The target was a rosid protein containing a pyridoxamine kinase/phosphomethylpyrimidine kinase domain. Its site combined an exposed strand edge with the largely hydrophobic face of a neighbouring helix.

Target sequence: MEMQRDSGSITKDHLGFRVPHVLTVAGSDSGAGAGIQADLKACAARGVYCSTVITAVTAQNTVGVQGVDIVPEDFVAKQLRSVLSDMQVDVVVFLSYYFRIWTIV

Starting 78-residue minibinder: DEEEKEKLAQEAAEKVAQKWEKFRKNKGGPLSPEERVEFVVEMVLMIRKIMPDVDDVVFIIFFDSDGKIPSIKAAFFN

Predicted starting complex, target first:
Amino acid sequence: MEMQRDSGSITKDHLGFRVPHVLTVAGSDSGAGAGIQADLKACAARGVYCSTVITAVTAQNTVGVQGVDIVPEDFVAKQLRSVLSDMQVDVVVFLSYYFRIWTIV
Amino acid sequence: DEEEKEKLAQEAAEKVAQKWEKFRKNKGGPLSPEERVEFVVEMVLMIRKIMPDVDDVVFIIFFDSDGKIPSIKAAFFN
Repeated sequence: MEMQRDSGSITKDHLGFRVPHVLTVAGSDSGAGAGIQADLKACAARGVYCSTVITAVTAQNTVGVQGVDIVPEDFVAKQLRSVLSDMQVDVVVFLSYYFRIWTIV
Repeated sequence: DEEEKEKLAQEAAEKVAQKWEKFRKNKGGPLSPEERVEFVVEMVLMIRKIMPDVDDVVFIIFFDSDGKIPSIKAAFFN
């Protein structure tokens, strides 16, 4: 399965990068308080590698959302496939508005 | 309303579980790497469709190191 001898994007990192990889699926928040921006900052603070799939682009600040451009389903899928087919992702986090825990599968 | 949002999230979790079970029955065994990618794609698109106006639910999909079937958890915060 080792496609490339030294490529970290296709195989495991040969330099010992065993850093956990989180893929965050969320909107882009121009105010950076939420969305993939907040997720990237949280991952960086914890030493976790973070890739992103953007589901919507918002014009947003601390007081609200002034506009939204929805990313088409085909392009959300394209982003997902680009990351998942090439990179070793340990966890996918899909942000929505309710916070409870249960096992789906 | 919090109660309504919780119901929507629970419906999404149930539909994800049903889709996973259907996908697994059609496969007849462990998922290939390509099948896992497509499962995640379909799941993300389905959840987005079910909950288009709700951004407070976290669905967490764990890929194990053995490349086996991913496990899925939903986290709901208030």

The binder's first strand paired with the target's backbone around Val92 and Phe94, while its second helix lay against the target's Leu80, Arg81 and Leu84. All structures and binding outcomes here were computed, not measured. Each variant was built on the best design so far and compared with it, and mutations were always in the binder.

## Variant 1: Phe59Gln

Phe59, in the binder's first strand, made a backbone hydrogen bond with the target's Phe94. Phe59Gln was a predicted loss for binding. Glutamine kept that bond and touched the target's Val93, but the binder shifted and its Val54 lost a hydrogen bond to the target's Ser96. The aromatic ring may have helped support the strand.

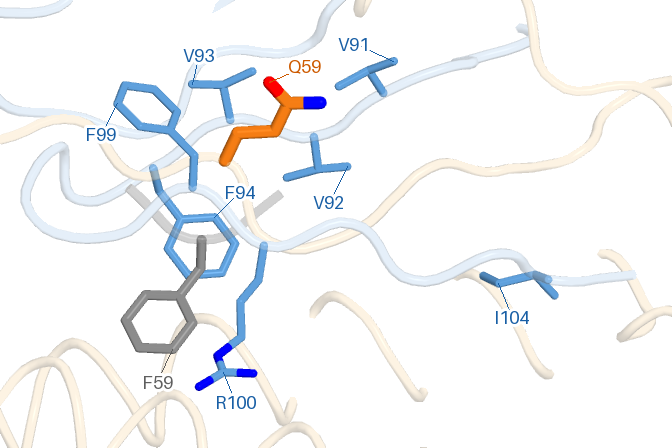
Phe59Gln near the target's Val93 and Phe94, with the old side chain gray, the new one orange and target residues blue. Each close-up shows one of several predicted models, with close polar atoms joined by dashes; only those that persist from model to model count as bonds in the text.

## Variant 2: Glu2Tyr, Arg48Ala, Phe62Gln

Glu2 had no steady target contact, Arg48 in the second helix hydrogen-bonded to the backbone of the target's Val71, and Phe62 rested on its Val91. In this variant, the modelled interaction was preserved. The binder shifted, with Ala48 meeting the target's Phe99 and Trp102, Gln62 only grazing the target, and Tyr2 staying clear. New packing may have offset the losses.

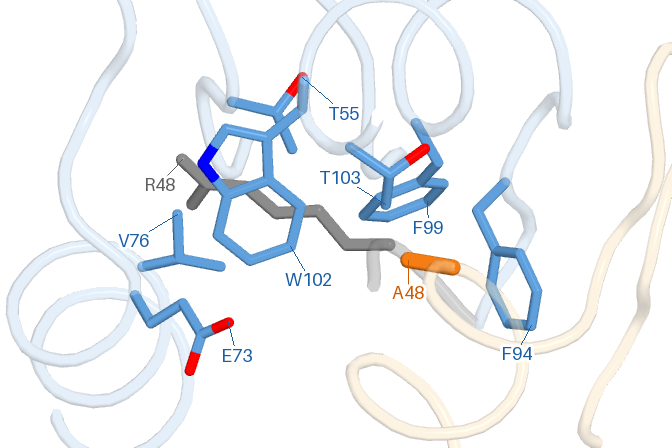
Arg48Ala near the target's Phe94, Phe99 and Trp102.

## Variant 3: Lys5Val, Gln10Tyr

Both positions lay in the first helix, without steady target contacts. All told, the variant was predicted to bind no differently. Neither new side chain engaged the target, probably explaining the indifference, although hydrogen bonds to the target's Ser96 were lost elsewhere.

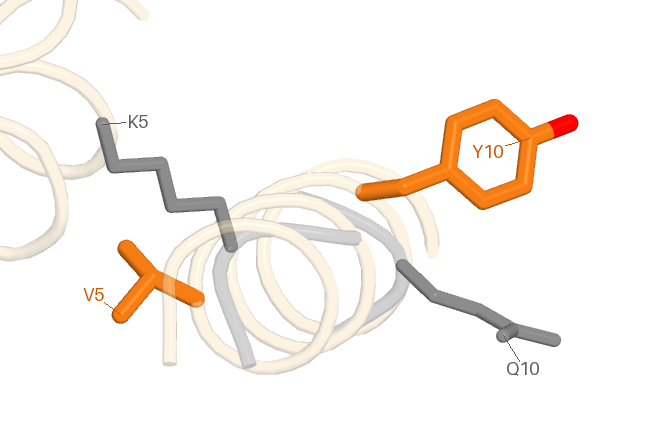
Lys5Val and Gln10Tyr, with the old binder laid onto the new pose and no target residue close enough to draw.

## Variant 4: Arg48Thr

This mutation replaced the arginine that reached the backbone of the target's Val71. Introduced alone, it left the predicted affinity about the same. Threonine leaned on the target's Phe94, and in the shifted pose the binder's Lys49 formed a salt bridge with the target's Glu73, perhaps compensating.

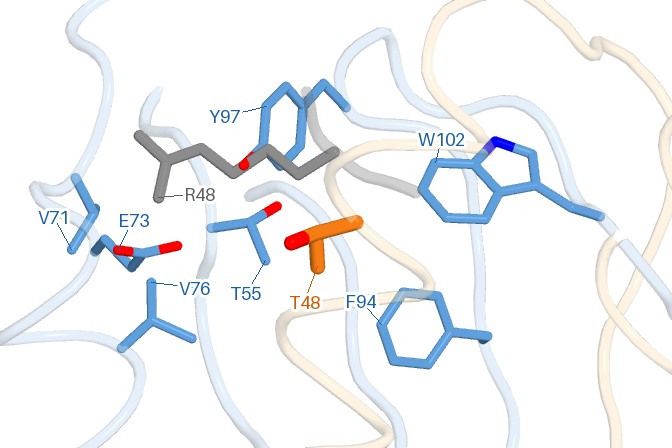
Arg48Thr near the target's Val71, Glu73 and Phe94.

## Variant 5: Val40Asn, Leu45Ala, Arg48Lys

Val40 sat against the target's Leu84, Leu45 against its Glu73 and Val76, and Arg48 bonded to its Val71 backbone. For this combination, predicted binding was far lower. No reliable pose emerged, so there were no new contacts to interpret. Making one hydrophobic contact polar while shrinking another plausibly undermined the helix face, but no single mutation could be blamed.

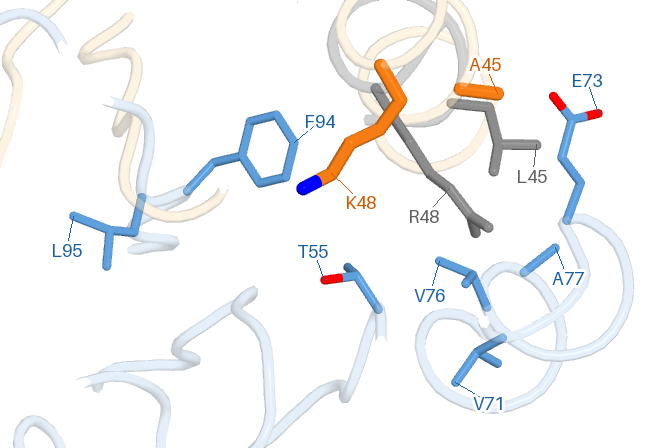
Arg48Lys and Leu45Ala laid onto the earlier design's pose, near the target's Val71, Glu73 and Val76.

## Variant 6: Arg48Ala

Here alanine alone replaced the arginine that bonded to the target's Val71. The variant was predicted to bind about as well as the best design so far. The binder shifted, Ala48 met the target's Phe99 and Trp102, and the binder's Lys49 again paired with the target's Glu73. Arginine's hydrogen bond was apparently replaceable.

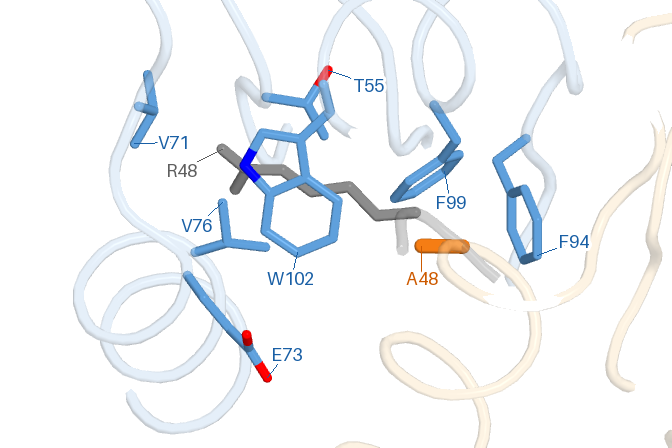
Arg48Ala near the target's Val71, Phe99 and Trp102.

## Variant 7: Val44Ile

Val44, midway along the second helix, nestled against the target's Leu80 and Phe94. Val44Ile was a predicted gain for binding and was carried forward. Isoleucine contacted the target's Leu80 and Phe99, and as the binder resettled, its Arg48 formed a salt bridge with the target's Glu73. The extra carbon probably filled this hydrophobic patch better.

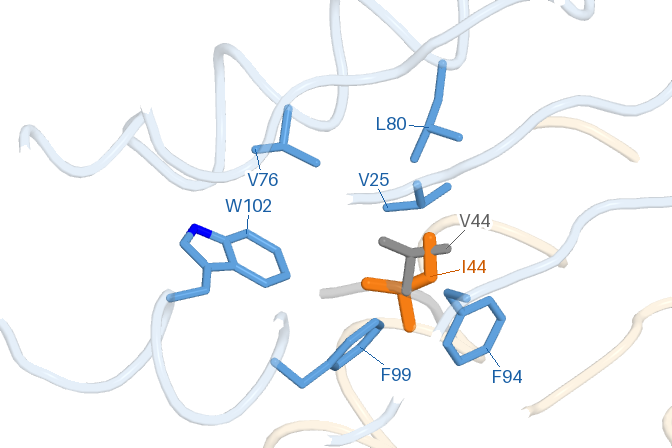
Val44Ile near the target's Val25, Leu80, Phe94 and Phe99.

## Variant 8: Asp56Gly

Asp56, in the loop before the first strand, had a backbone hydrogen bond to the target's Ser96. In the Asp56Gly variant, the modelled interaction was strengthened, and the mutation was kept. Glycine made no steady contact, but the pose changed. The binder's Leu45 settled on the target's Val76, and Arg48 traded its salt bridge for hydrogen bonds to the backbone of the target's Thr55 and Val71. A more flexible loop may have let the helix seat better.

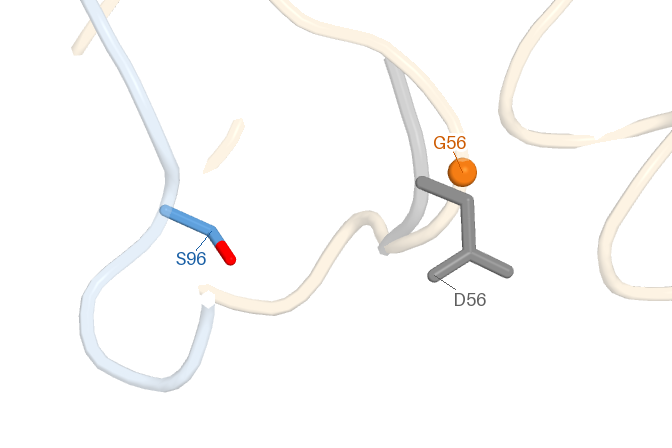
Asp56Gly near the target's Ser96.

## Variant 9: Pro33Arg

Pro33 began the second helix and had no steady target contact. All told, the Pro33Arg variant was predicted to bind far more weakly. Arginine hydrogen-bonded to the backbone of the target's Leu84 and Met87, but the binder moved and its Arg48 lost the bond to the target's Thr55. Proline suits the first turn of a helix, and its shape may have mattered more than the added bonds.

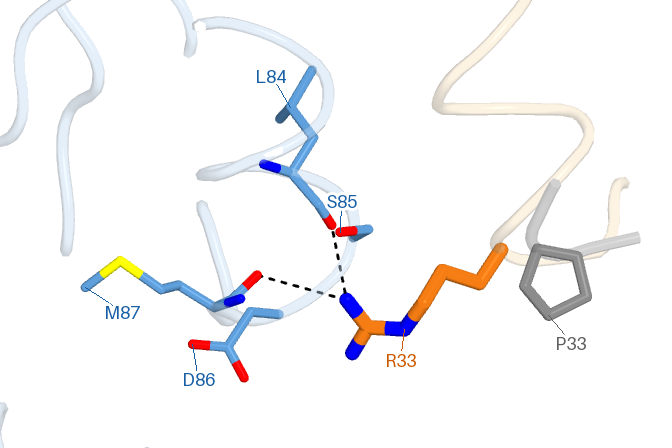
Pro33Arg near the target's Leu84, Ser85, Asp86 and Met87.

## Variant 10: Leu45Phe, Phe62Tyr

Leu45 touched the target's Glu73 and Val76, and Phe62 its Val91. Together, the mutations severely compromised the predicted affinity. Tyr62 kept its contact, while Phe45 exchanged the target's Val76 for Trp102. The binder's Glu38 and Val41 both lost hold of the target's Arg81, suggesting that the bulkier ring at 45 displaced the helix, though it was not tested alone.

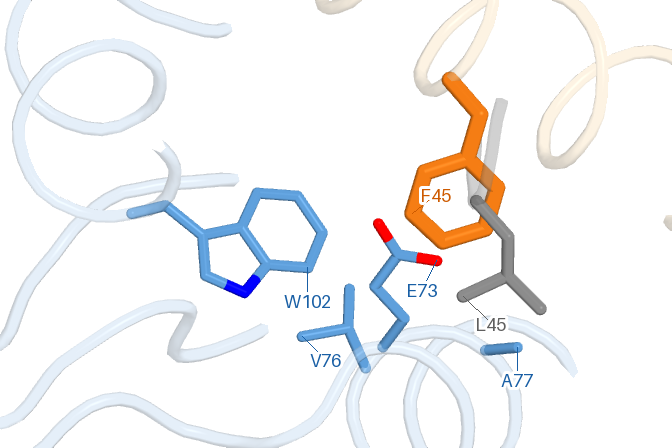
Leu45Phe near the target's Glu73, Val76 and Trp102.

## Variant 11: Val41Gln, Phe77Ile

Val41 fitted among the target's Ala77, Leu80 and Arg81, while Phe77, near the binder's C-terminus, lay on the target's Phe99. For this pair, computed binding was much lower. Gln41 only brushed the target, Ile77 moved to the target's Tyr97, and the salt bridge to its Arg81 disappeared. A long polar side chain probably suited valine's snug site poorly, although losing the aromatic ring could also have contributed.

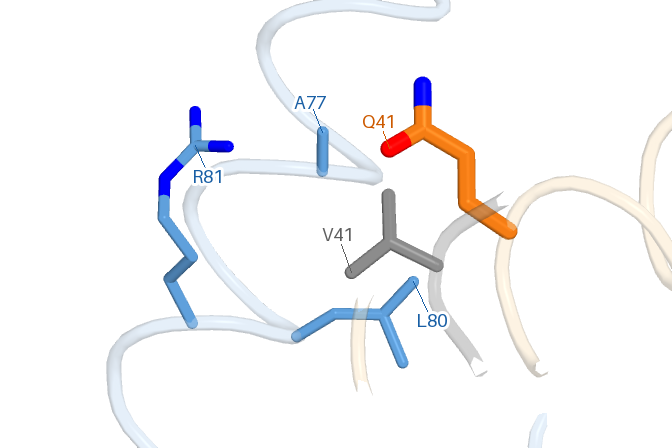
Val41Gln near the target's Ala77, Leu80 and Arg81.

## Variant 12: Glu34Lys, Lys49Arg, Phe63Leu

Glu34 had no steady contact, and Lys49 paired with the target's Glu73. Phe63, just past the first strand, touched the target's Leu84 and made a backbone hydrogen bond with its Asp90. The variant was predicted to bind more avidly than the best design so far, and all three mutations were retained. Lys34 stayed clear, Arg49 maintained the salt bridge, and Leu63 kept the backbone bond while packing against the target's Val89 and Val92. Leucine may have fitted those valines better, but its contribution was not isolated.

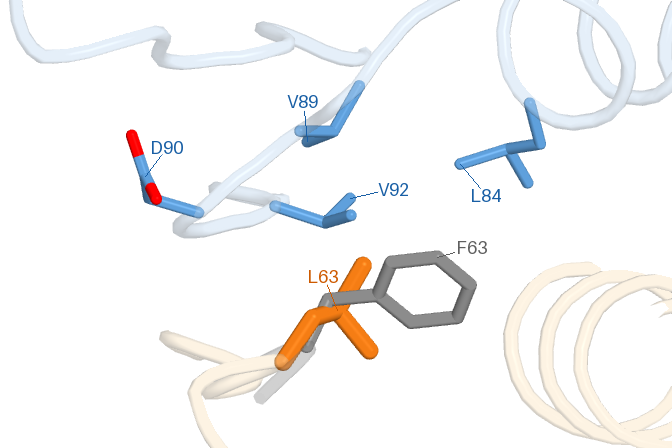
Phe63Leu near the target's Leu84, Val89, Asp90 and Val92.

## Variant 13: Pro33Arg, Val37Thr, Leu45Phe

Pro33 made no steady contact, Val37 lay on the target's Arg81 and Leu84, and Leu45 on its Glu73 and Val76. The combination was a large predicted loss for binding. Arg33 bonded to the target's backbone at Asp86 and Met87, Thr37 kept valine's partners, and Phe45 again left the target's Val76. The binder's Val41 and Ile44 also lost contacts. Pro33Arg had been damaging alone, so the other mutations' effects remained uncertain.

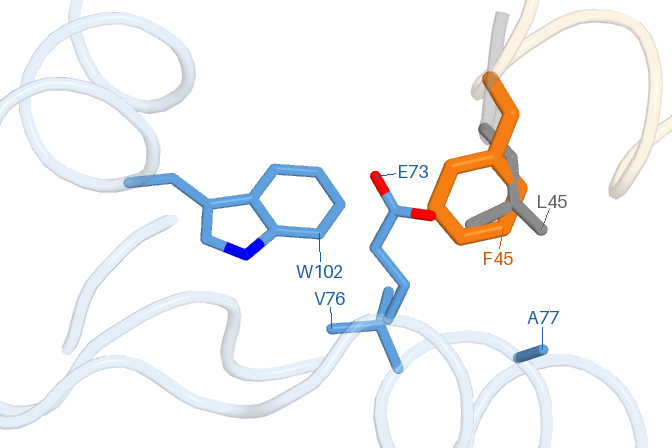
Leu45Phe near the target's Glu73, Val76, Ala77 and Trp102.

## Variant 14: Val37Trp, Glu38Tyr, Val57Ile

Val37 contacted the target's Arg81 and Leu84, Glu38 formed a salt bridge with that arginine, and Val57 skimmed the target's Phe94 and Leu95. In this variant, the predicted interaction was greatly weakened. The complex could not be modelled with confidence. Two large aromatics may have crowded the target's helix while removing a charge pair, though the cause was unresolved.

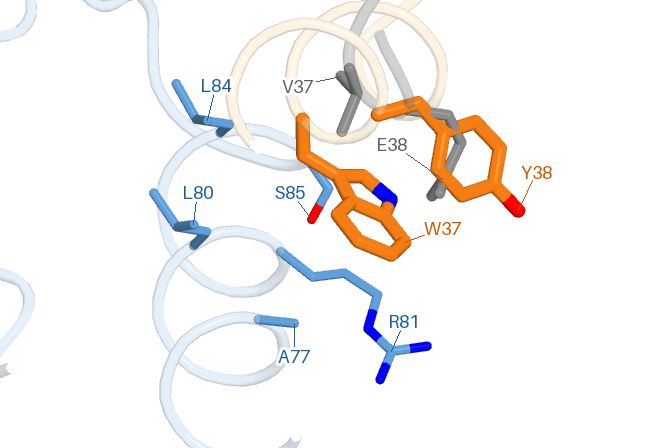
Val37Trp and Glu38Tyr near the target's Arg81 and Leu84.

## Variant 15: Pro33Arg, Pro52Glu

Pro33 had no steady contact, and Pro52, in the loop after the second helix, lightly touched the target's Tyr97 and Tyr98. All told, the variant was predicted to bind more weakly. Arg33 merely grazed the target, Glu52 made no steady contact, and the binder's Val37 and Ile44 lost some packing. Given its earlier result, Pro33Arg was the likelier cause.

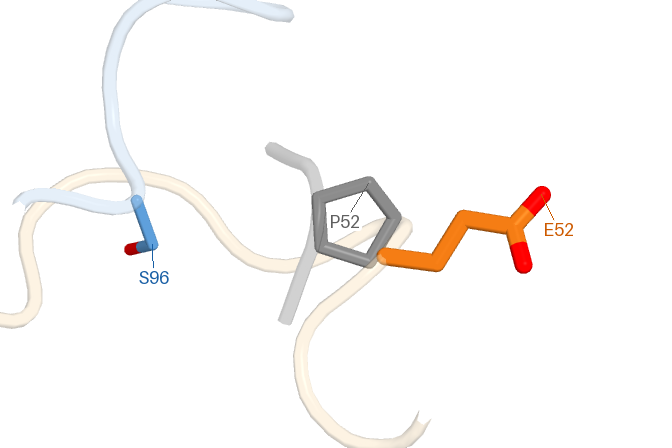
Pro52Glu near the target's Ser96.

## Variant 16: Pro52Glu, Ser65Pro

Pro52 grazed the target's Tyr97 and Tyr98, while Ser65, in the loop after the first strand, had no steady contact. Introduced together, the mutations improved the predicted affinity, and both were kept. Neither new residue engaged the target steadily, though the binder's Leu63 gained packing against the target's Asp90. Proline might have stiffened the adjoining loop, but the contacts explained little and neither mutation was tested alone.

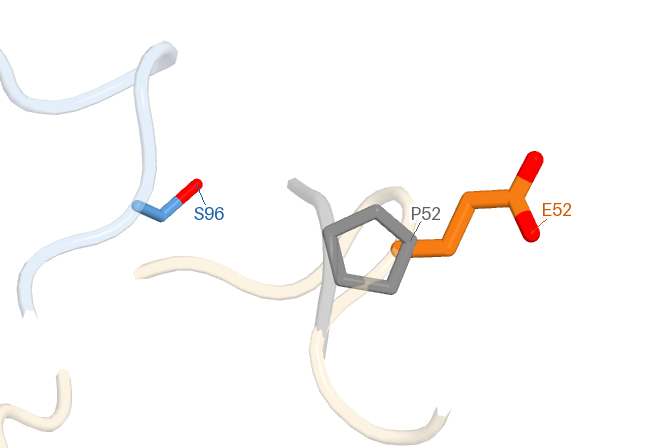
Pro52Glu near the target's Ser96.

## Variant 17: Arg48Lys

Arg48 now hydrogen-bonded to the backbone of the target's Thr55 and Val71 and leaned on its Phe94. For Arg48Lys, predicted binding was steady, and arginine stayed. Lysine lost the hydrogen bonds but packed against the target's Thr55 and Phe94. As with alanine and threonine, those polar contacts seemed dispensable.

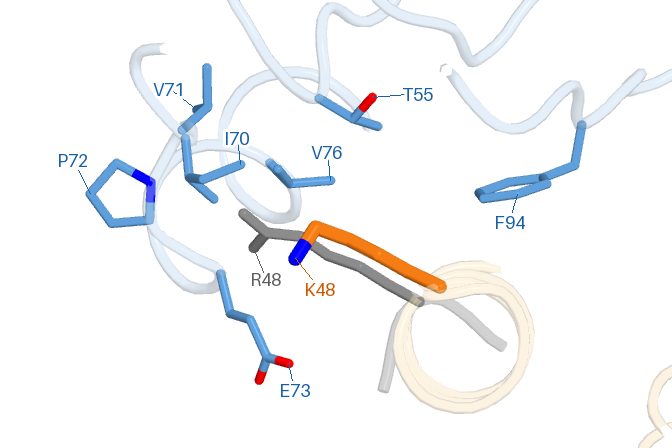
Arg48Lys near the target's Thr55, Val71 and Phe94.

## Variant 18: Glu38Asp

Glu38 formed the salt bridge with the target's Arg81. The Glu38Asp variant was expected to bind about as well as the best design so far, and was not adopted. Aspartate preserved the bridge, suggesting that either acidic side chain could reach.

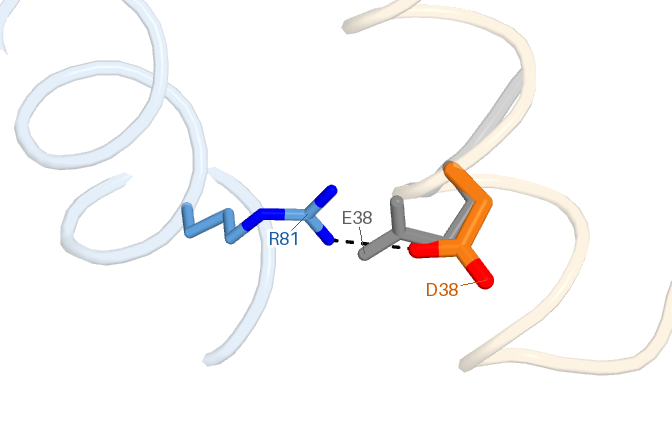
Glu38Asp near the target's Arg81.

## The resulting design

The best design overall was variant 16, carrying Glu34Lys, Val44Ile, Lys49Arg, Pro52Glu, Asp56Gly, Phe63Leu and Ser65Pro. It was predicted to bind far better than the starting design, with a confidently modelled interface.

Final sequence: DEEEKEKLAQEAAEKVAQKWEKFRKNKGGPLSPKERVEFVVEMILMIRRIMEDVDGVVFIIFLDPDGKIPSIKAAFFN

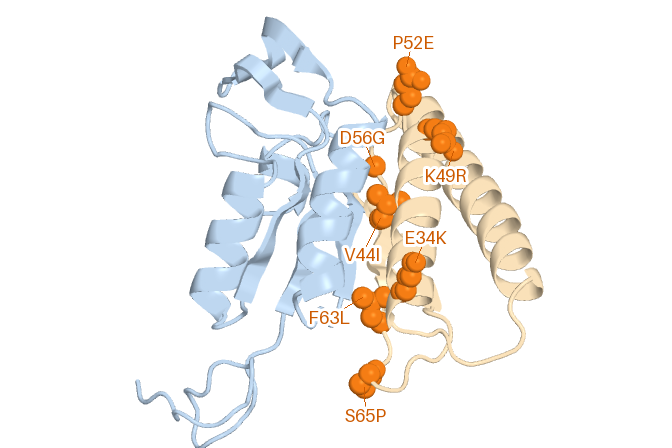
The whole final complex, with the target pale blue, the binder pale orange and side chains that differ from the start as orange spheres.

The predictions favored a binder that paired a strand with the target's backbone and laid an aliphatic helix face beside it. Binder positions 59, 61 and 63 supplied the pairing to the target's Phe94, Val92 and Asp90, with phenylalanine preferred over glutamine at 59 and leucine at 63 in the best combination. On the helix, valines at 37, 40 and 41, isoleucine at 44 and leucine at 45 covered the target's Val76, Ala77, Leu80, Leu84 and Phe94. An acid at 38 and a base at 49 flanked them, matching the target's Arg81 and Glu73, while position 48 tolerated several side chains.

The predictions also favored keeping proline at 33 and using glycine at 56, although neither steadily touched the target. They argued against arginine at 33 and, less certainly because those mutations came in groups, against aromatics at 37, 38 or 45, polar residues at 40 or 41, and alanine at 45.